Mutating a minibinder against a Flavobacterium DUF4406 protein

The target was a DUF4406 domain-containing protein from an unclassified Flavobacterium. Its site combined a helical face, bearing V76, L85, Q86, M89 and D90, with a strand and its flanking loops, from N92 to E98. All structures and binding effects described here were computed, not measured.

Target sequence: MKQSIYIAGKVTGLDFEEVTAKFQEAETMLLEQNWKTIVNPIKLINNPAEEWHTAMEKCLAALTNCEAIYMLPCSVDSPGAKLELQFAMDNNIDIYYELENLEVEPEIL

Starting binder, 80 residues: QPPYRVSDEEFDRVLAEEMGPEPSERQTRNMRRAVEEFLRQARNLSREEVEKLYEQWEKMFEKYPAAFRVFRRLVARYLQ

Predicted structure:
């Protein structure tokens, strides 16, 4: 059963509007796949001026309460996403890289 | 194009050899997902780009040598 999932991806060095849209798209897709609680770190960190280490601490605290993490494809080039992935590996959290396709095709007629 | 997925037999054999006889279900799922994602990302890349991608994945596993050995063995033929 899909309960809680955290979205991880690259934020640093990118346009904030582009990052926000990318994470929102992932959140929308996860809702369509019936995840009950989706942690979007862009929304979690409600202060764009917040110091990186403080923001990371808040994100890891939220991740510890999730059963899964979704690693956006850009995550492999992100120091923050690597820390979150390593945290998931250390804490036996499910790690997803590709969102399960929501197949709304009817059963074979 | 090679499939995004390694055969279940090969995966299970390599996992047991490197991580022991009873990895958790979650460890197994996470390892399979990591291998499949690497293969998915590498499919459309040049050899040079695949090598850079592999180095990034290696760094993510740097604290987990058994997991990395599984990963490396299962993706090795796609690094040629």
């Amino acid at each position: 059963m899909k309960q809680s999932i955290y979205i991880a991806g690259k934020v640093t060095g990118l346009d904030f509007e582009e990052v926000t849209a990318k994470f929102q798209e992932a959140e929308t897709m996860l809702l369509e796949q019936n995840w009950k609680t989706i942690v979007n770190p862009i929304k979690l960190i409600n202060n764009p001026a917040e110091e990186w280490h403080t923001a990371m601490e808040k994100c890891l605290a939220a991740l510890t309460n999730c059963e899964a993490i979704y690693m956006l494809p850009c995550s492999v080039d992100s120091p923050g996403a690597k820390l979150e992935l390593q945290f998931a590996m250390d804490n036996n959290i499910d790690i997803y890289y590709e969102l399960e396709n929501l197949e709304v095709e009817p059963e074979i007629l | 194009q090679p499939p995004y997925r390694v055969s279940d037999e090969e995966f299970d054999r390599v996992l047991a050899e490197e991580m022991g006889p009873e990895p958790s279900e979650r460890q197994t799922r996470n390892m399979r997902r990591a291998v499949e994602e690497f293969l998915r990302q590498a499919r459309n890349l040049s050899r040079e780009e695949v090598e850079k991608l592999y180095e990034q994945w290696e760094k993510m596993f740097e604290k987990y040598p058994a997991a990395f050995r599984v990963f490396r063995r299962l993706v090795a033929r796609y690094l040629q």

The binder's second helix lay along the target strand, where its R26, R29 and R33 formed salt bridges with target D94. Its third helix and the following loop covered the helical face. Each mutant was built on the best design so far, called the baseline, and compared with it.

For the binder carrying R33H/W57Y, predicted association with the target was strongly disfavored relative to the baseline. R33 had paired with target D94, while W57 had rested against target V76 and Y97. No reliable complex emerged. Histidine is shorter than arginine and mostly neutral, and tyrosine is smaller than tryptophan, so either change could have mattered.

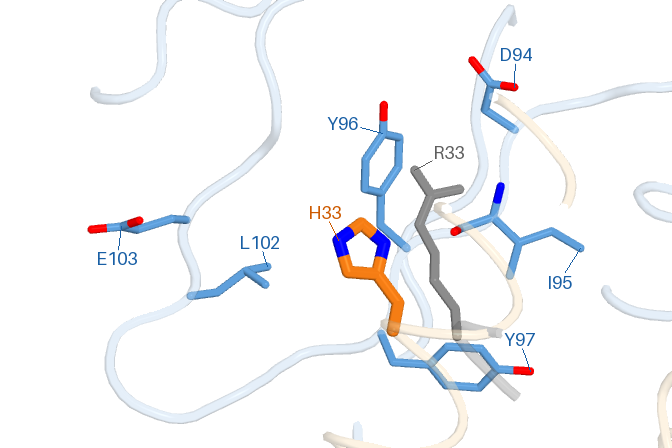
R33H near target D94, Y96 and Y97, with the old side chain gray, the new one orange and target residues blue. The close-ups each come from a single predicted structure, whose polar contacts are dashed; the text counts only contacts that most of the models share.

According to the prediction, P2I/T28A/Q56K/A76E made the binder much better at holding the target. On the third helix, K56 kept the glutamine's contact with target V76 and added a salt bridge to target D77. The other three positions made no lasting contact before or after. The new charge pair was the likeliest explanation, though it was not tested alone. This mutant became the baseline.

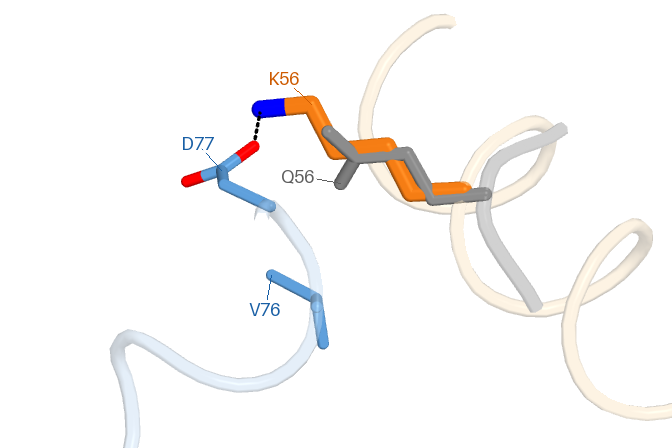
Q56K beside target V76 and D77.

With R26T/R33Q/F61L/K63R, predicted affinity fell far below the baseline's. The binding mode became uncertain. Two arginines that had paired with target D94 were now neutral, plausibly a poor match for its carboxylate. The mutant also shrank F61, which had leaned on target M89.

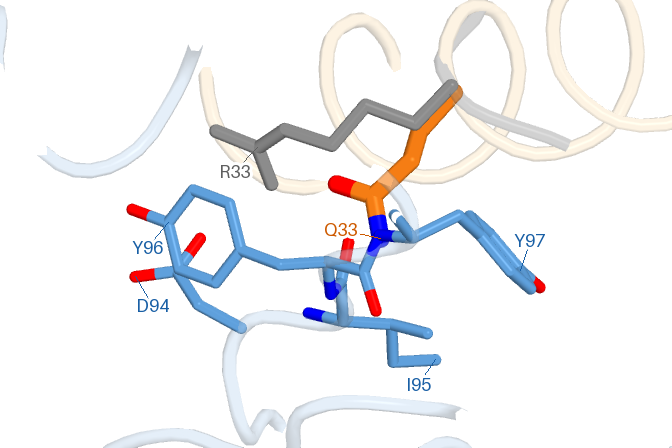
R33Q overlaid on the baseline pose, near target D94 to Y97.

Set against the baseline, E37W/Q41F/W57K/Y64K was at a large disadvantage in modelled binding. It had no dependable placement. Lysines replaced the rings that had covered target V76, Y97 and M89, probably putting charge where nonpolar surface was wanted. Two bulky rings also arrived on the second helix.

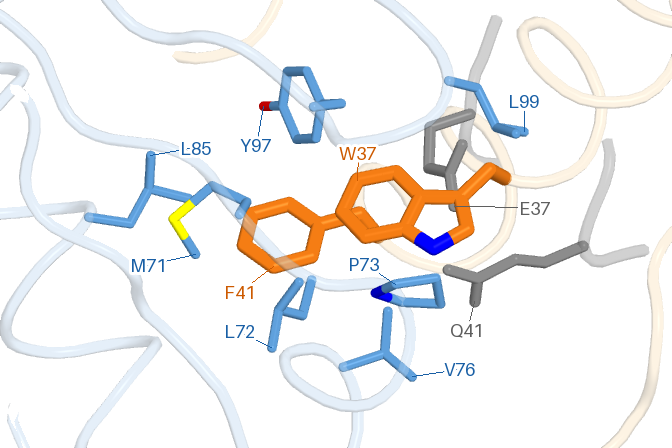
E37W/Q41F near target P73, V76 and Y97.

The computed outcome for R33A/A34P/Y54L/F71R was strongly negative for binding. No trustworthy complex was found. Alanine could not preserve R33's salt bridge to target D94, and proline, which lacks a backbone NH, may have distorted the second helix beside target Y97. Binder Y54 and F71 had made no regular target contact.

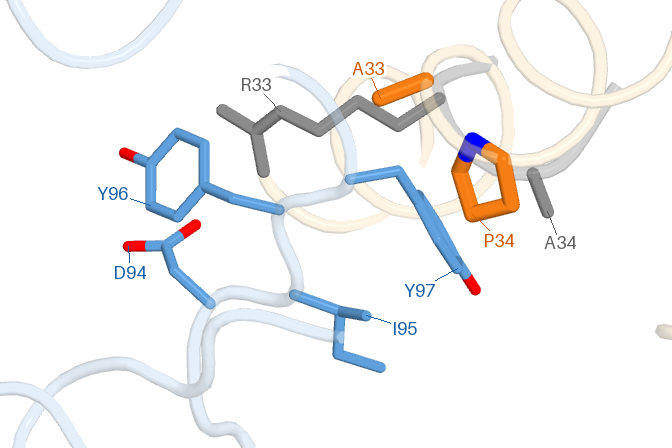
R33A/A34P overlaid on the baseline pose, near target D94 to Y97.

For R33F/A34K/E37D/K63W, the model strongly disfavored association compared with the baseline. The binder's position was unresolved. Three neighbors that had touched target Y97 changed together, and the charge facing target D94 from position 33 vanished. K63 had only grazed target Q86, so it had little contact to lose.

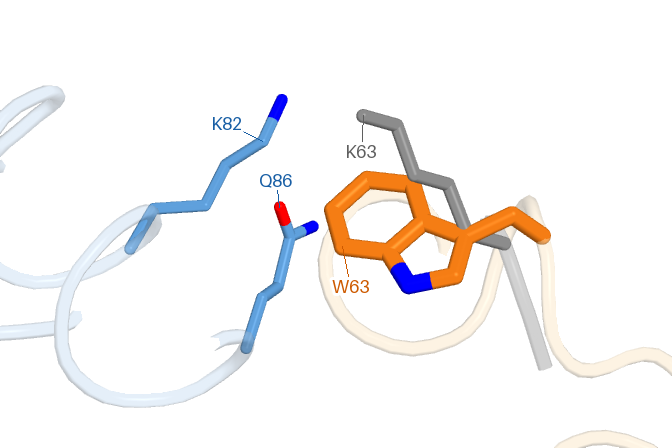
K63W overlaid on the baseline pose, near target K82 and Q86.

A34M/W57Y was predicted to make the binder much worse at holding the target. Both original residues had touched target Y97, and the mutant gave no reliable complex. W57Y had now appeared in two poor mutants, suggesting that the broader indole ring better spanned target V76 and Y97, although methionine could also have been responsible.

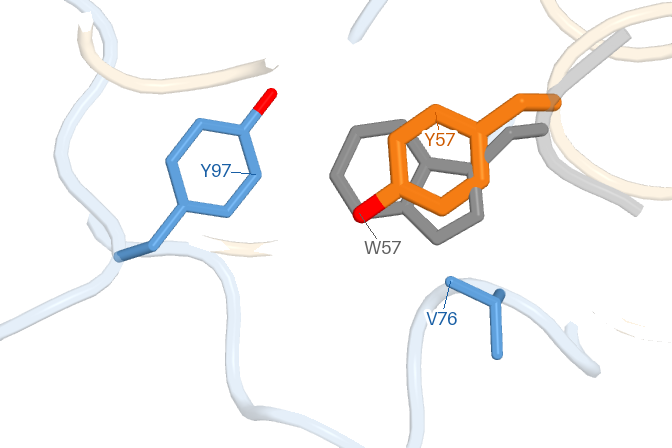
W57Y overlaid on the baseline pose, near target V76 and Y97.

With D12R/Y64F, predicted affinity was neither raised nor lowered appreciably. Position 12, on the first helix, stayed out of the interface. In the loop, F64 still lay against target Q86, M89 and D90, but lost the tyrosine's hydrogen bonds to Q86 and D90. The ring therefore seemed to matter more than its hydroxyl. The baseline was kept.

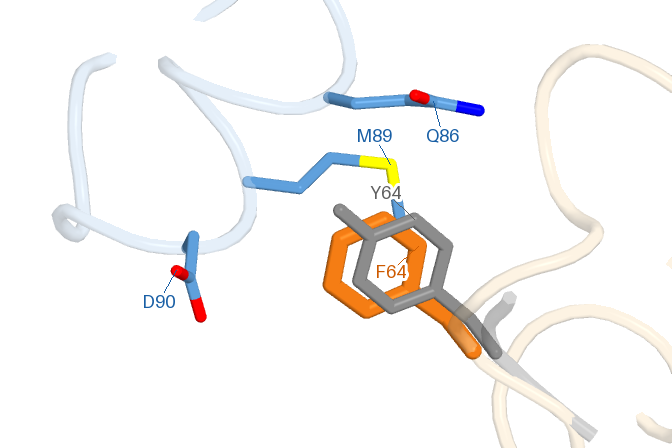
Y64F beside target Q86, M89 and D90.

Between R33F/R40I/F61N/A67R and the baseline, computed binding greatly favored the baseline. No clear arrangement emerged. R33 and R40 had formed salt bridges with target D94 and E98, which hydrophobic replacements could not supply. A polar asparagine also seemed ill suited to replace F61 against target M89.

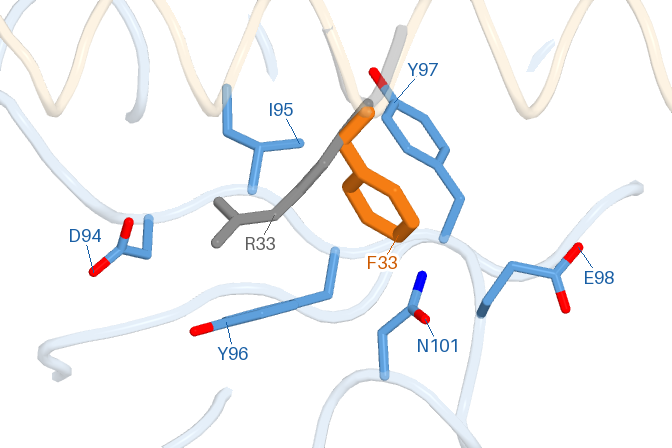
R33F overlaid on the baseline pose, near target D94 to E98.

R26F/N30W/W57Y/M60Q had a strongly negative computed effect on binding. Its placement was uncertain. N30 had hydrogen-bonded to the backbone of target I93 and I95, an arrangement that bulky tryptophan was unlikely to reproduce. R26's salt bridge to target D94 was also removed, and both residues covering target V76 with K56 were altered.

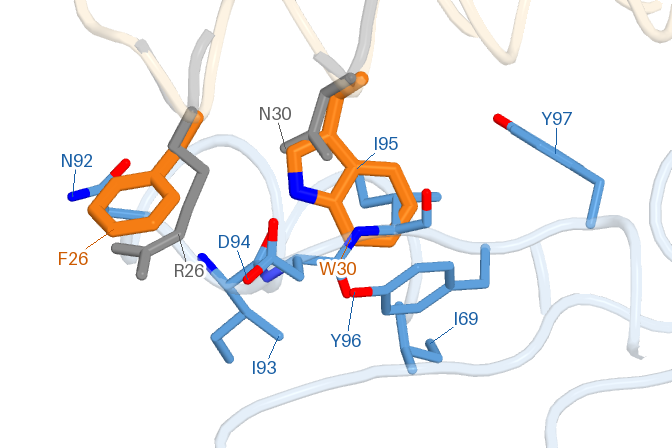
R26F/N30W overlaid on the baseline pose, near target N92 to I95.

For the binder carrying E25P/F61L, predicted association was disfavored relative to the baseline. L61 still touched target M89, and position 25 remained out of contact, but the hydrogen bond from binder M60's backbone to target Q86 disappeared. Leucine may have filled the space less fully, or proline may have disturbed the second helix.

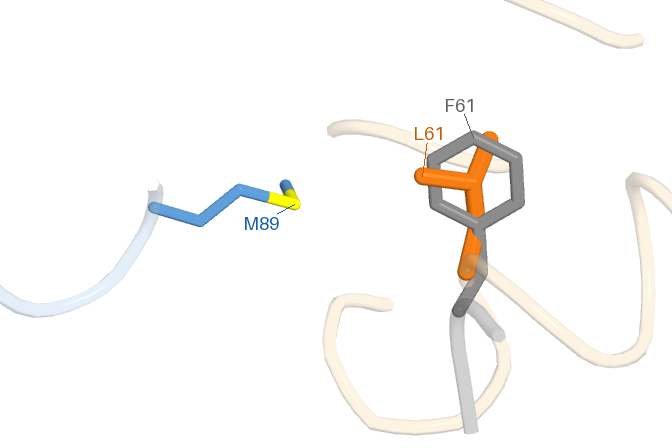
F61L beside target M89.

According to the prediction, R29H/F61W left the binder far worse at holding the target. No convincing complex formed. Histidine probably could not maintain R29's salt bridge to target D94, while tryptophan may have been too large for the space beside target M89.

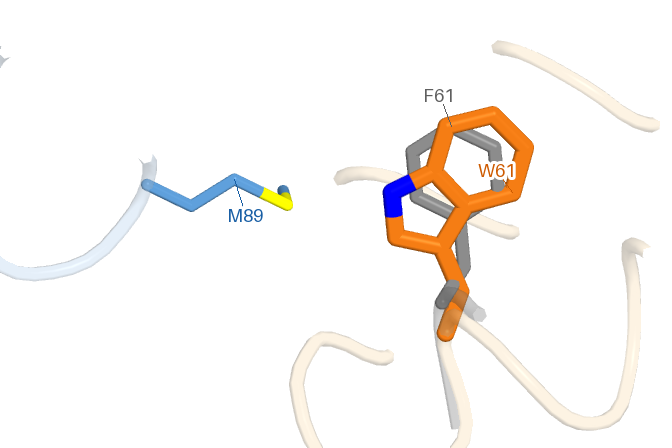
F61W overlaid on the baseline pose, near target M89.

With A34D/M60F, expected affinity was sharply lowered from the baseline. The binding mode was unclear. Aspartate brought a negative charge to a position facing target Y97, on an already acidic stretch. Phenylalanine replaced a flexible methionine that had fitted against target V76 and L85. Either could have spoiled the fit.

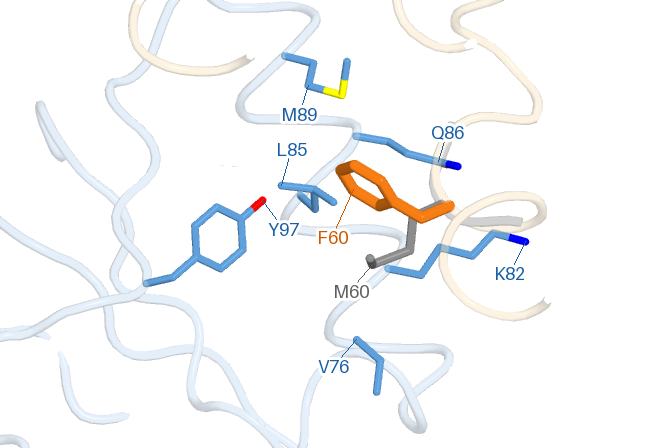
M60F overlaid on the baseline pose, near target V76, L85 and Q86.

Against the baseline, E25M/R26W/A34L/K63G was at a heavy disadvantage in predicted binding. It could not be placed reliably. R26 had both hydrogen-bonded to the backbone of target N92 and paired with target D94, a double role that tryptophan could not fill. The other mutations prevented assigning the loss to it alone.

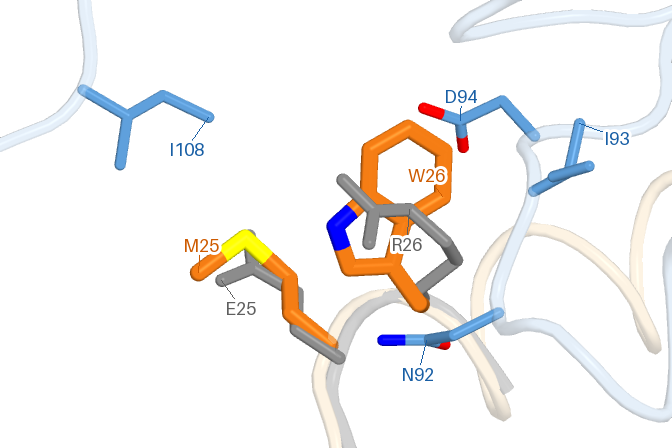
R26W/E25M overlaid on the baseline pose, near target N92, I93 and D94.

The computed outcome for A34F/E37A was strongly positive for binding. F34 placed an aromatic ring against target Y97, where only a methyl group had been. A37 touched target Y97 and E98 without the glutamate's negative charge next to E98. Better ring contact and relieved repulsion were both plausible, and the smaller A37 may have made room for F34.

Other contacts adjusted too. Binder R33 lost its contacts with target I95 and Y97 but kept its D94 salt bridge. Binder M60 lost its hydrogen bond to target Q86, and binder K59 and M60 engaged target K82. Both mutations joined the baseline.

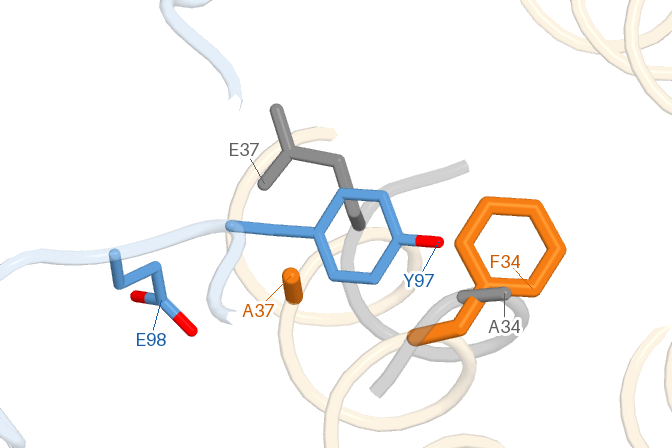
E37A/A34F beside target Y97 and E98.

For R26D/R33Q/Y64F/A67K, modelled association was heavily disfavored relative to the new baseline. No dependable complex emerged. Since Y64F had been tolerated earlier, suspicion fell more on the charge changes. Two salt bridges to target D94 were removed, with a like charge introduced at position 26, and a lysine arrived near nonpolar target M89.

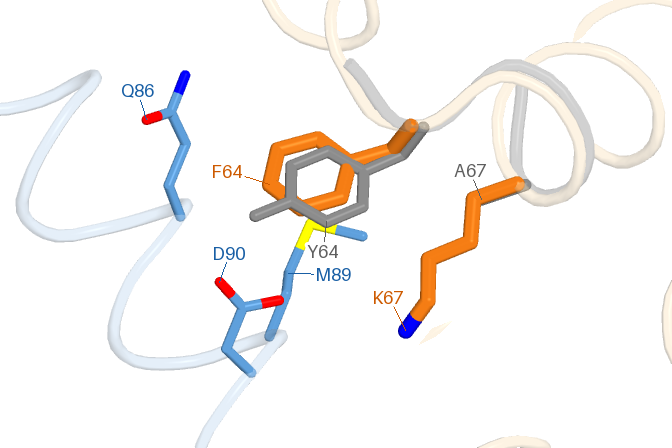
Y64F/A67K overlaid on the baseline pose, near target Q86, M89 and D90.

N30L/R40Y/K59V/E62Y was predicted to hold the target much less well. Its position was unresolved. Leucine is close to asparagine in size, but its side chain cannot hydrogen-bond to the backbone of target I93 and I95. The two tyrosines also gave up salt bridges, from R40 to target E98 and from E62 to target K82.

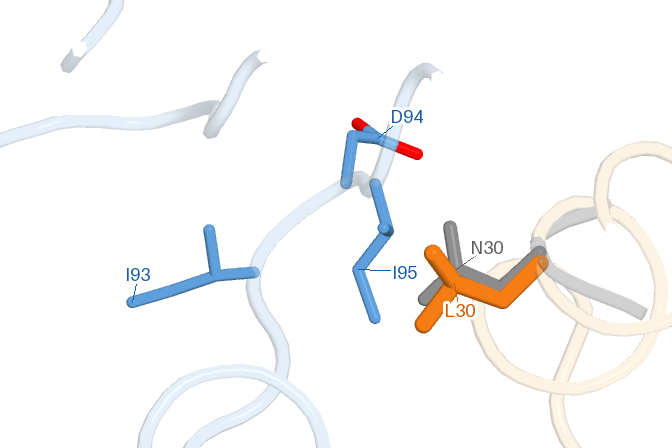
N30L overlaid on the baseline pose, near target I93, D94 and I95.

With K56Y/M60K, computed affinity dropped far below the baseline's. There was no reliable binding mode. The mutant moved a positive charge from position 56, where it had paired with target D77, to position 60, which had touched target V76 and K82. The charge's location thus appeared to matter, though neither mutation was isolated.

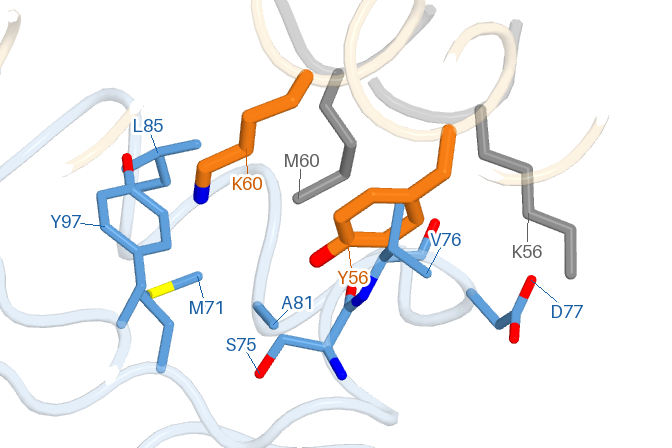
M60K/K56Y overlaid on the baseline pose, near target V76, D77 and L85.

Between R26V/A37N/K56R/F61M and the baseline, predicted binding favored the baseline by a wide margin. The binder shifted on the target. V26 touched only target N92, N37 barely reached target I95, and M61 lost the phenylalanine's contacts with target L85 and M89. R56 paired with target E100 instead of D77, and binder R40 lost its bridge to target E98. The one new salt bridge apparently could not offset these losses.

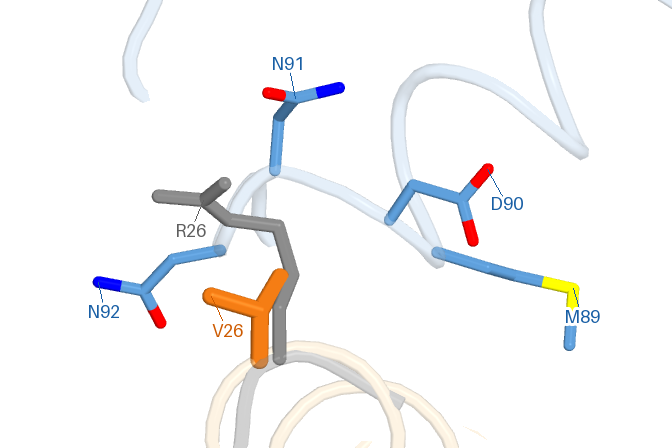
R26V with the baseline binder overlaid on the new pose, near target M89 to N92.

The best design carried P2I/T28A/A34F/E37A/Q56K/A76E. It was predicted to bind far better than the starting binder, with a confidently modelled interface.

Final binder: QIPYRVSDEEFDRVLAEEMGPEPSERQARNMRRFVEAFLRQARNLSREEVEKLYEKWEKMFEKYPAAFRVFRRLVERYLQ

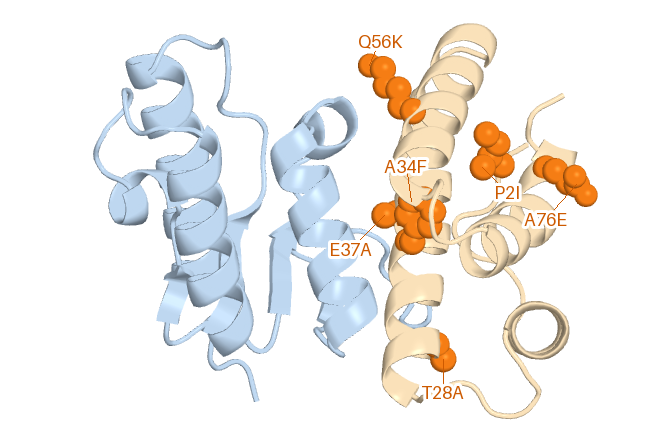
The whole final complex, with the target pale blue, the binder pale orange and side chains that differ from the start as orange spheres.

Along the target strand, the predictions favored arginines at binder positions 26, 29 and 33 around target D94, another at 40 for target E98, and N30 to hydrogen-bond with the target backbone. Beside target Y97 and E98, they favored aromatic F34 together with small, uncharged A37. Bulk at 34 was no guarantee, since mutants with methionine, leucine or lysine there fared poorly, all while retaining an acid at 37.

On the helical face, the predictions favored binder K56 for target D77 and E62 for target K82. Nonpolar W57, M60 and F61 covered target V76, Y97, L85 and M89, and position 64 accepted either tyrosine or phenylalanine. They disfavored mutants that removed the arginines, replaced N30, or resized or charged this nonpolar cluster. Because mutations always came in groups, these preferences were firmer for the combinations than for any single residue.